# Designing a minibinder against lumazine synthase

The target is 6,7-dimethyl-8-ribityllumazine synthase from Bacteroidota.

Target sequence: MSSADQNLTSAVSVEIPDVDQFHFTVLVAKWNREITAQLEKACIDRLVASGARLRNIRIHYVPGAWELISATSMALDITTTNAVICIGCVIRGETPHFDYICQGVTNGLAAICARQNIPVIYGVLTVDSKQQALDRCGGKYGNKGDEAALTALEMMALGNALSEEL

Starting binder: GEVSLSELNEDERELYEFTREFNLELFKKQREEDDDDDDDDELVVYFGAYKMTISASGGKYSVSLTEIKV

The two are predicted to dock like this:
Amino acid sequence: MSSADQNLTSAVSVEIPDVDQFHFTVLVAKWNREITAQLEKACIDRLVASGARLRNIRIHYVPGAWELISATSMALDITTTNAVICIGCVIRGETPHFDYICQGVTNGLAAICARQNIPVIYGVLTVDSKQQALDRCGGKYGNKGDEAALTALEMMALGNALSEEL
Amino acid sequence: GEVSLSELNEDERELYEFTREFNLELFKKQREEDDDDDDDDELVVYFGAYKMTISASGGKYSVSLTEIKV
């Protein structure tokens, strides 16, 4: 099922007890700021609407999408956080740089996810045009920042459910 | 320590002003939608060598900028 054709996360309400006690690290790549700012806003709006406290959210701006890899690793190693949400936007240009960056970021974050018990959320748009990004940061296909926040909350709910079986 | 705006170079000043305007507006809207006078009274944003703290007390908003020391 493609999230590009349906905004399924906006139709689903996620409720988790005690979200106000959880700490969130939100890493925002600065490249394509018009897009990433809207992703950030939607992410924060959703977390707070779900019960998170602003004072328990830490926002870090990083230069670009590539730096999300290192920033995630550093956040998990240095800080105490219940989730790391990566926000970025990579728009295809004229050279193959797009493919290398997108694959590198995806593979790097996936490797971190596989070795961590803390949710690491991939809120990075990789699109062929600015219009496609605009459509997904509050346009006709919803907002990927909102979806990233919902995903973080659902992964926390999964952790709670798994712990209940102990 | 706290940073005077005159200490920022041109690029740092532009990033500061965007960061301040955008995140202050975000903070204000979250506070306006919350009728509770709770302790959600700050938002912390890190960029470059700086830490920006946006806070509210008694309906007044403040923005501080401090340099992160190694």

All structures and outcomes here are computed predictions, with no experimental measurement behind them.

## 1. Q30A, D41E, V44F

Together, the binder changes Q30A, D41E and V44F are predicted to destabilize the complex. Helical Gln30 hydrogen-bonds to target Asp45, whereas alanine offers only nonpolar contact with target Val48 and Leu54. In the binder's loop, Glu41 gains a hydrogen bond to the backbone of target Arg55, while Glu42 stops packing against that arginine. Phe44, in the binder's strand, keeps valine's contacts. No single change can yet be blamed, and the starting design remains the incumbent, the best so far.

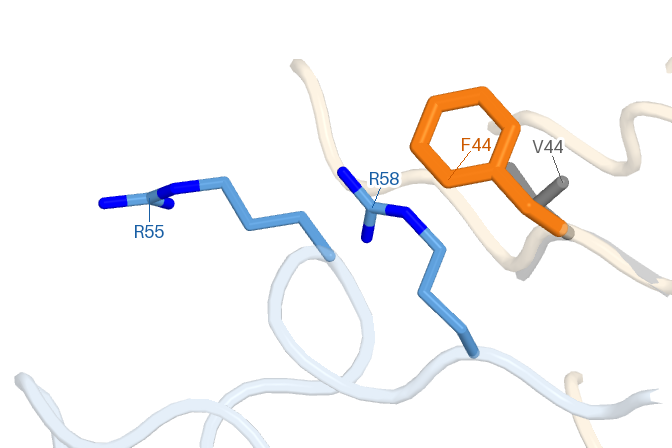
V44F near target Arg55 and Arg58, with the old side chain gray, the new one orange and target residues blue. Here and below, any dashes link polar atoms that lie close in one sampled model; only those that persist from model to model count as bonds in the text.

## 2. V44F

With V44F alone, predicted binding is reduced. Both side chains rest against target Arg58, and the backbone hydrogen bond to target Ile59 survives, so the contacts do not explain the loss. Valine's β-branched shape may suit the strand better.

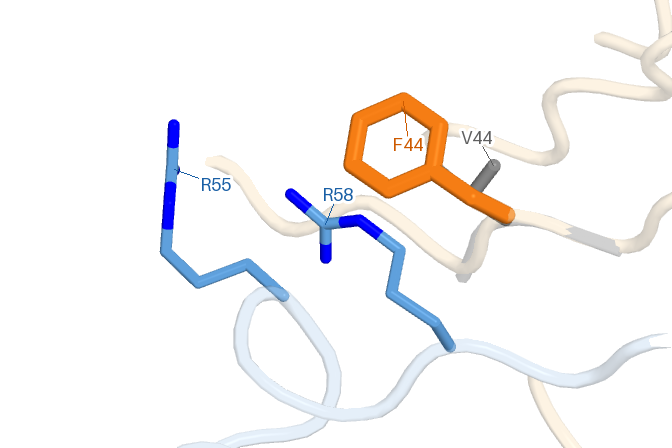
V44F beside target Arg55 and Arg58.

## 3. D40E

D40E probably makes little difference. Loop residue Asp40 only grazes target Arg53 and Arg55, and glutamate, with the same charge, merely brushes Arg55. The incumbent stays.

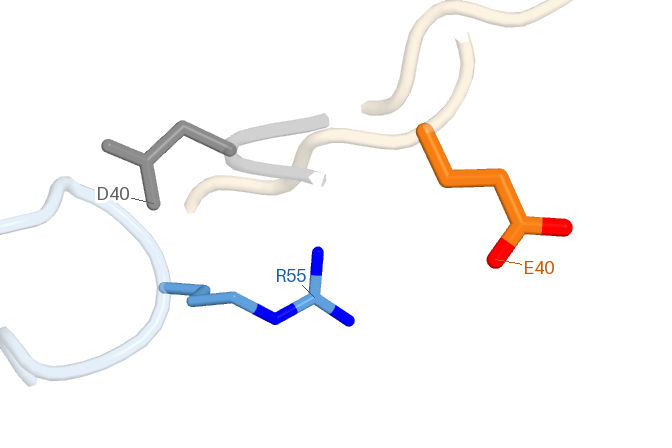
D40E near target Arg55, with the old binder superimposed on the new pose.

## 4. L15F

L15F is predicted to match the incumbent. Helical Leu15 lies against target Lys30, and the larger ring also reaches target Arg33 and Tyr61. Binder Lys29 gains a salt bridge to target Asp45 as well. The added contacts bring no clear benefit, and leucine is retained.

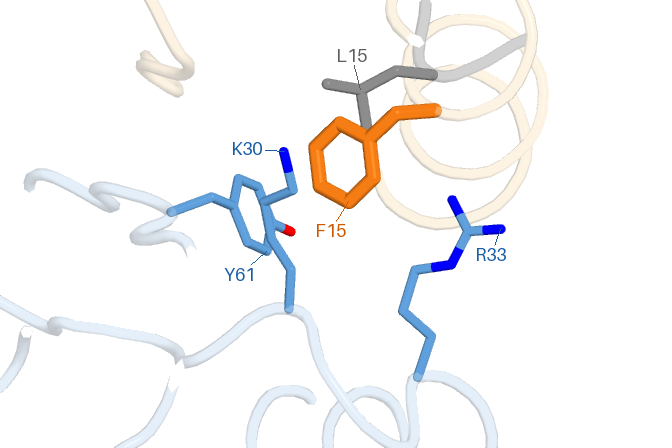
L15F with target Lys30, Arg33 and Tyr61.

## 5. L26R, Q30N, V44I

The combination L26R, Q30N and V44I disfavors binding in the model. Helical Leu26 packs against target Lys41 and Ile44; arginine trades the Lys41 contact for a salt bridge to target Glu40. The shorter Asn30 loses target Asp45 and Val48 and touches target Leu54, which binder Phe27 releases. Binder Ile44 preserves valine's contacts. The lost interactions may outweigh the new ion pair.

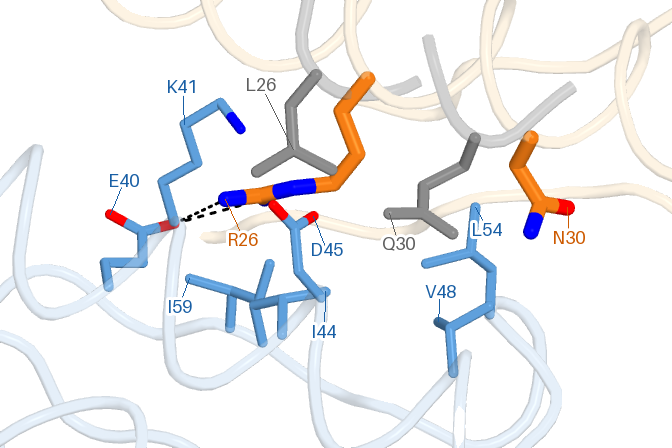
L26R and Q30N among target Glu40, Lys41, Ile44, Asp45, Val48 and Leu54.

## 6. L43S

L43S is expected to destabilize the complex. Strand residue Leu43 scarcely meets target Leu54 and Ile59. Serine does contact Leu54, but the pose shifts, and binder Phe22 leaves target Ala37 and Glu40 for target Ile44. Leucine may help position the binder despite making little direct contact.

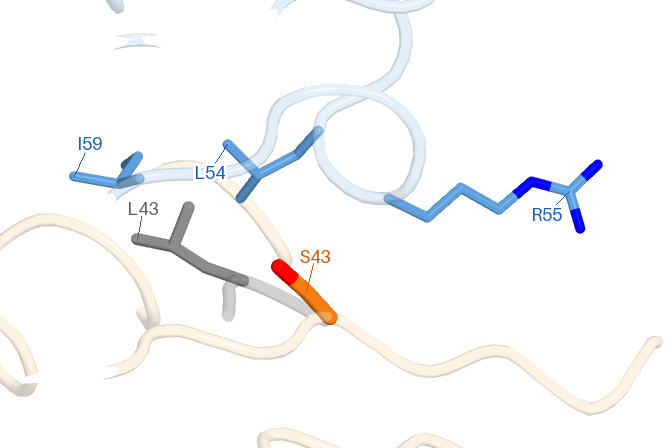
L43S near target Leu54, Arg55 and Ile59.

## 7. Y16V, F18Y, F22L

With Y16V, F18Y and F22L in the helix, predicted binding is enhanced. Position 16 has no steady target contact before or after. Tyr18 retains phenylalanine's packing against target Arg33 and Ala37, and adds a hydrogen bond to the Arg33 backbone and contact with target Tyr61. Leu22 keeps Ala37 but gives up target Glu40 and Lys41, while binder Lys29 pairs with target Asp45.

Tyrosine's hydroxyl is a plausible contributor, although no change is tested alone. All three carry forward in the new incumbent.

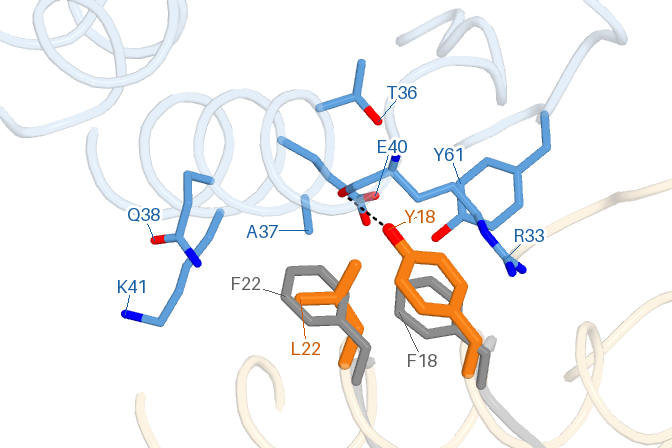
F18Y and F22L facing target Arg33, Ala37, Glu40, Lys41 and Tyr61.

## 8. Y18E, N23H, V44F

Y18E, N23H and V44F together bring a large predicted impairment. Glu18 loses tyrosine's packing and hydrogen bond, hardly reaching target Arg33. Helical Asn23 hydrogen-bonds to target Tyr61, whereas histidine bonds to target Glu40 instead. Phe44 loses the backbone bond to target Ile59, and binder Glu14 loses its salt bridge to Arg33. Both helix and strand appear to loosen.

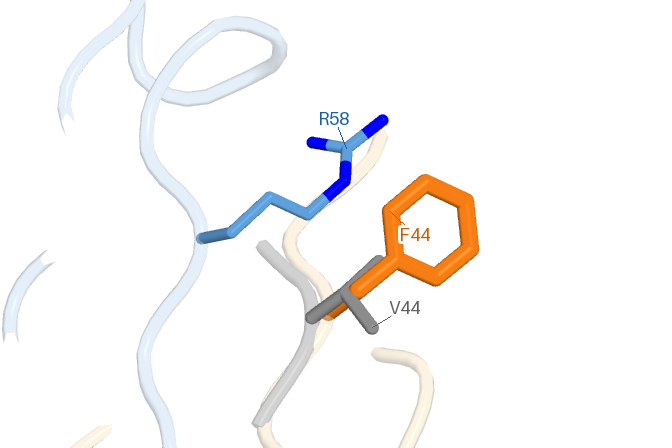
V44F against target Arg58.

## 9. D34S

D34S leaves the variant level with the incumbent in the prediction. Neither residue at this loop position steadily contacts the target, so the charge seems dispensable. The change is not kept.

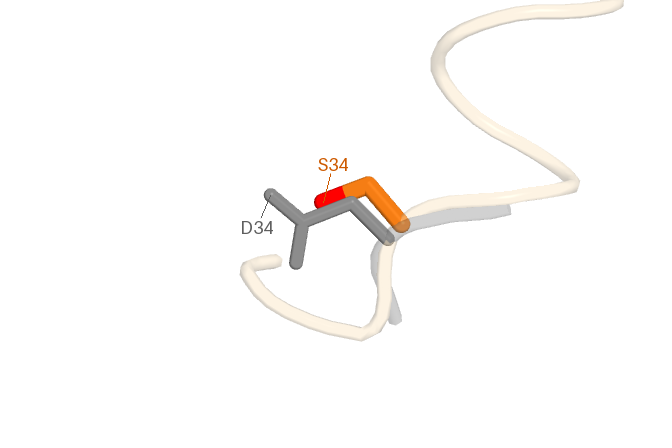
D34S, with no target residue close enough to draw.

## 10. F27V, K29W, Y46I

F27V, K29W and Y46I strongly disfavor predicted binding. In the incumbent, Phe27 touches target Leu54 and Lys29 pairs with target Asp45. Tyr46 lies against target His60 and makes backbone hydrogen bonds to target Ile59 and Tyr61. The variant cannot be placed reliably, so its contacts are unknown; losing either ring or the charge could matter.

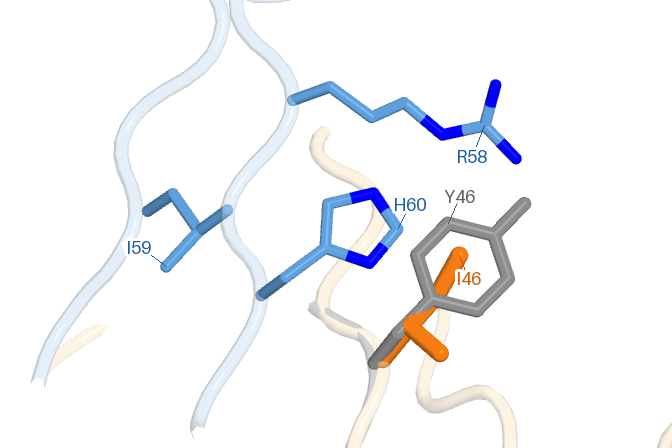
Y46I near target Arg58, Ile59 and His60.

## 11. N23H

N23H alone destabilizes the modelled complex. Histidine keeps asparagine's hydrogen bond to target Tyr61, adds one to target Glu40 and packs against both. However, binder Thr19 loses its packing on Tyr61, suggesting that the ring crowds a space suited to a small amide.

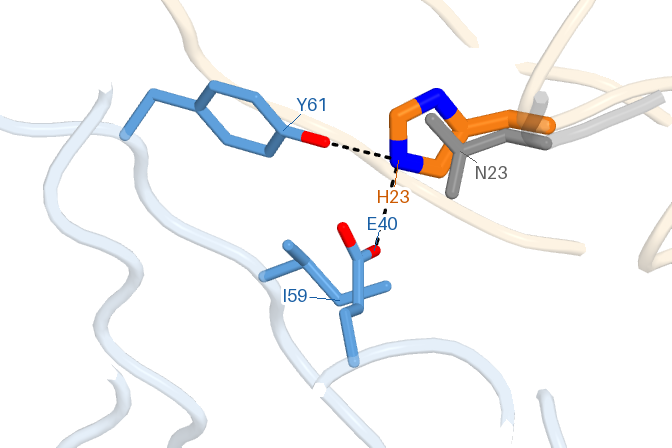
N23H among target Glu40, Ile59 and Tyr61.

## 12. N23Y

With N23Y, predicted binding is greatly reduced. Tyrosine gives up the hydrogen bond to target Tyr61, bonds to target Glu40 and contacts target Ile44 and Ile59. Binder Leu15 and Thr19 gain interactions with Tyr61, but binder Tyr18 and Gln30 lose their hydrogen bonds and Leu22 leaves target Ala37. As with histidine, bulk here seems to disturb the rest of the helix.

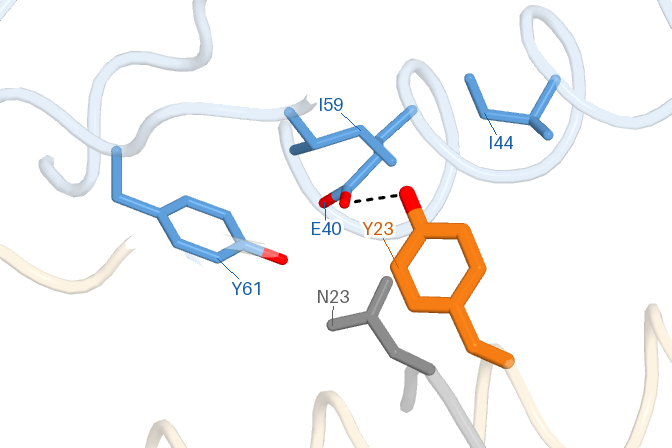
N23Y among target Glu40, Ile44, Ile59 and Tyr61.

## 13. E14Q, D41G, Y46A

E14Q, D41G and Y46A amount to a severe predicted impairment. Glutamine removes the charge that pairs with target Arg33, glycine adds flexibility where the loop skims target Leu54 and Arg55, and alanine removes the ring beside target His60. No dependable binding geometry emerges, and the effects cannot be separated.

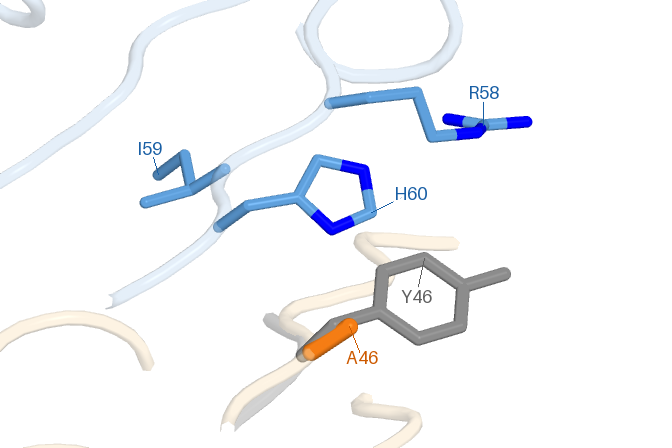
Y46A near target Arg58, Ile59 and His60.

## 14. L26F, Y46Q, F47Y

With L26F, Y46Q and F47Y, the variant is predicted to fall far behind the incumbent. The changes add bulk where the helix meets target Lys41 and Ile44, remove the ring beside target His60, and add a hydroxyl to the ring touching target Tyr61. The binder's placement is again uncertain. Every variant replacing Tyr46 shares this result, which suggests its importance, although each carries other changes.

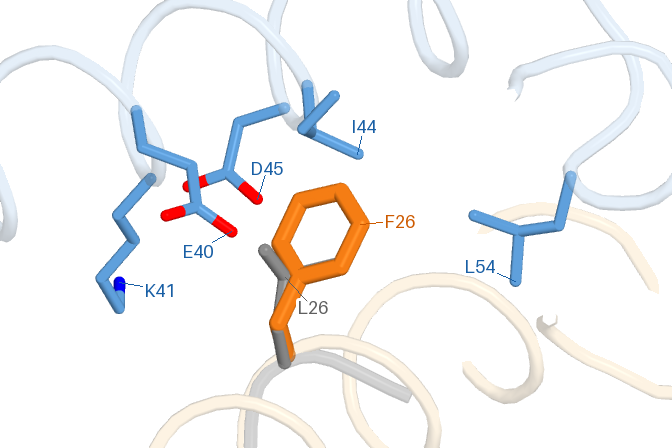
L26F near target Glu40, Lys41 and Ile44, with the variant superimposed on the earlier design's pose.

## 15. L26I

L26I favors binding in the model. Isoleucine keeps leucine's contacts with target Lys41 and Ile44 and adds target Glu40. The two side chains are isomers, so the gain probably comes from shape: branching nearer the backbone may fit better against Ile44 and the aliphatic stems of the charged residues. This variant becomes the incumbent.

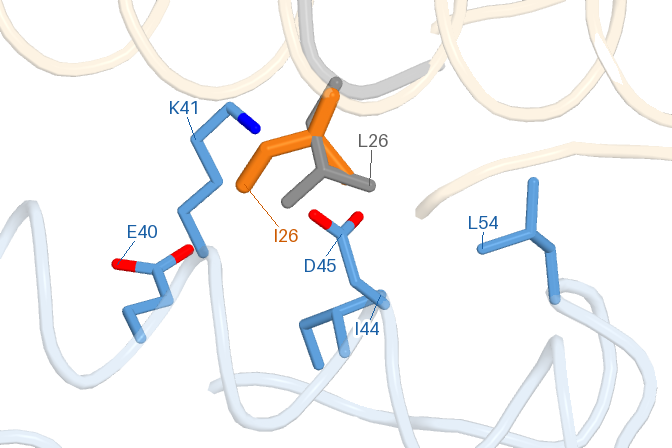
L26I against target Glu40, Lys41 and Ile44.

## 16. E17K, N23H, V44F

E17K, N23H and V44F are predicted to destabilize the complex. Helix position 17 makes no steady target contact with either charge, and Phe44 keeps valine's contacts. His23 again engages target Glu40 and Tyr61, while binder Tyr18 and Thr19 lose Tyr61 and Ile26 loses Glu40. Binder Asp41 gains a salt bridge to target Arg55, apparently too little to offset two changes already unfavorable alone.

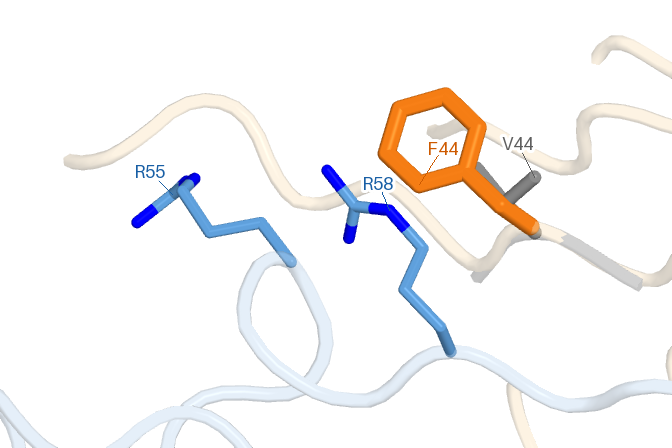
V44F beside target Arg55 and Arg58.

## 17. V45F

With V45F, predicted binding drops sharply. Strand residue Val45 nestles against target Ile59 and Tyr61, whereas the variant has no trustworthy placement. The ring probably exceeds the available space and may obstruct strand pairing.

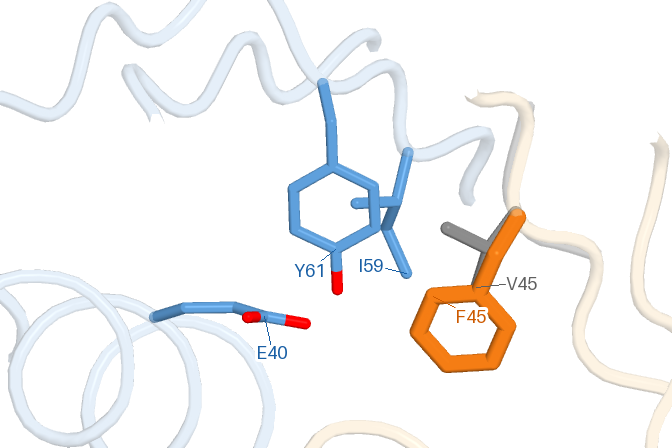
V45F near target Glu40, Ile59 and Tyr61.

## 18. D40E

D40E in the current incumbent is probably neutral. Asp40 now hydrogen-bonds through its backbone to target Arg55, while glutamate makes no steady contact. That bond appears to contribute little, and aspartate stays.

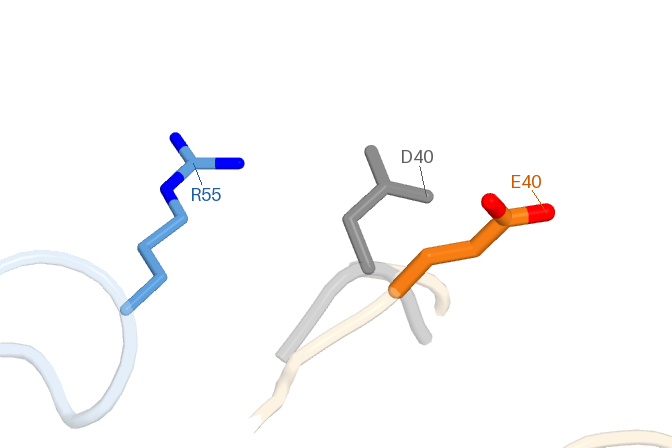
D40E near target Arg55.

## The resulting design

The best design is variant 15, carrying Y16V, F18Y, F22L and L26I. Its modelled interface is confident, and it is predicted to bind far better than the starting design.

Final binder: GEVSLSELNEDERELVEYTRELNLEIFKKQREEDDDDDDDDELVVYFGAYKMTISASGGKYSVSLTEIKV

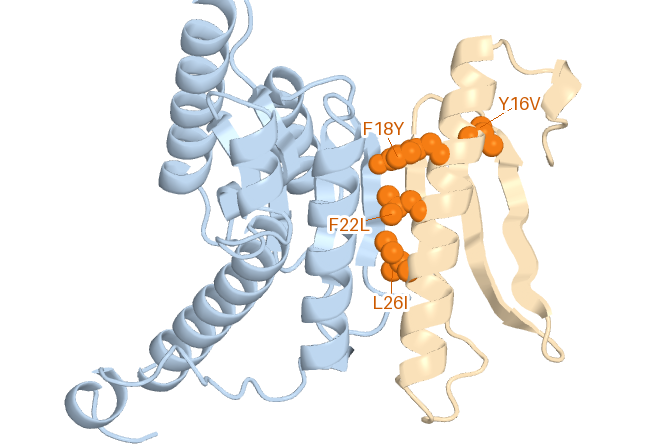
The final complex, with the target pale blue, the binder pale orange and side chains that differ from the start as orange spheres.

## What the predictions favor

The predictions favor a binder that pairs a strand with target Ile59 and Tyr61 and lays a helix along the target's helical face. In the binder's strand, they prefer compact valines at 44 and 45. Tyr46 and Phe47, against target His60 and Tyr61, are worth retaining, though neither is tested alone.

In the binder's helix, the clearest preferences are a small amide, Asn23, bonding to target Tyr61, and a β-branched hydrophobe, Ile26, against target Glu40, Lys41 and Ile44. Tyr18 and Leu22, near target Ala37, are supported only as a group with Val16. Binder Glu14 supplies a charge partner for target Arg33, and binder Lys29 and Gln30 engage target Asp45, although their separate contributions are unknown.

The changes to avoid are histidine or tyrosine at binder position 23, phenylalanine at 44 or 45, and serine at 43. Loop positions 34 and 40 tolerate the changes tried without gaining from them. Extra contacts alone are a poor guide, since a larger side chain can add its own while displacing those of its neighbors.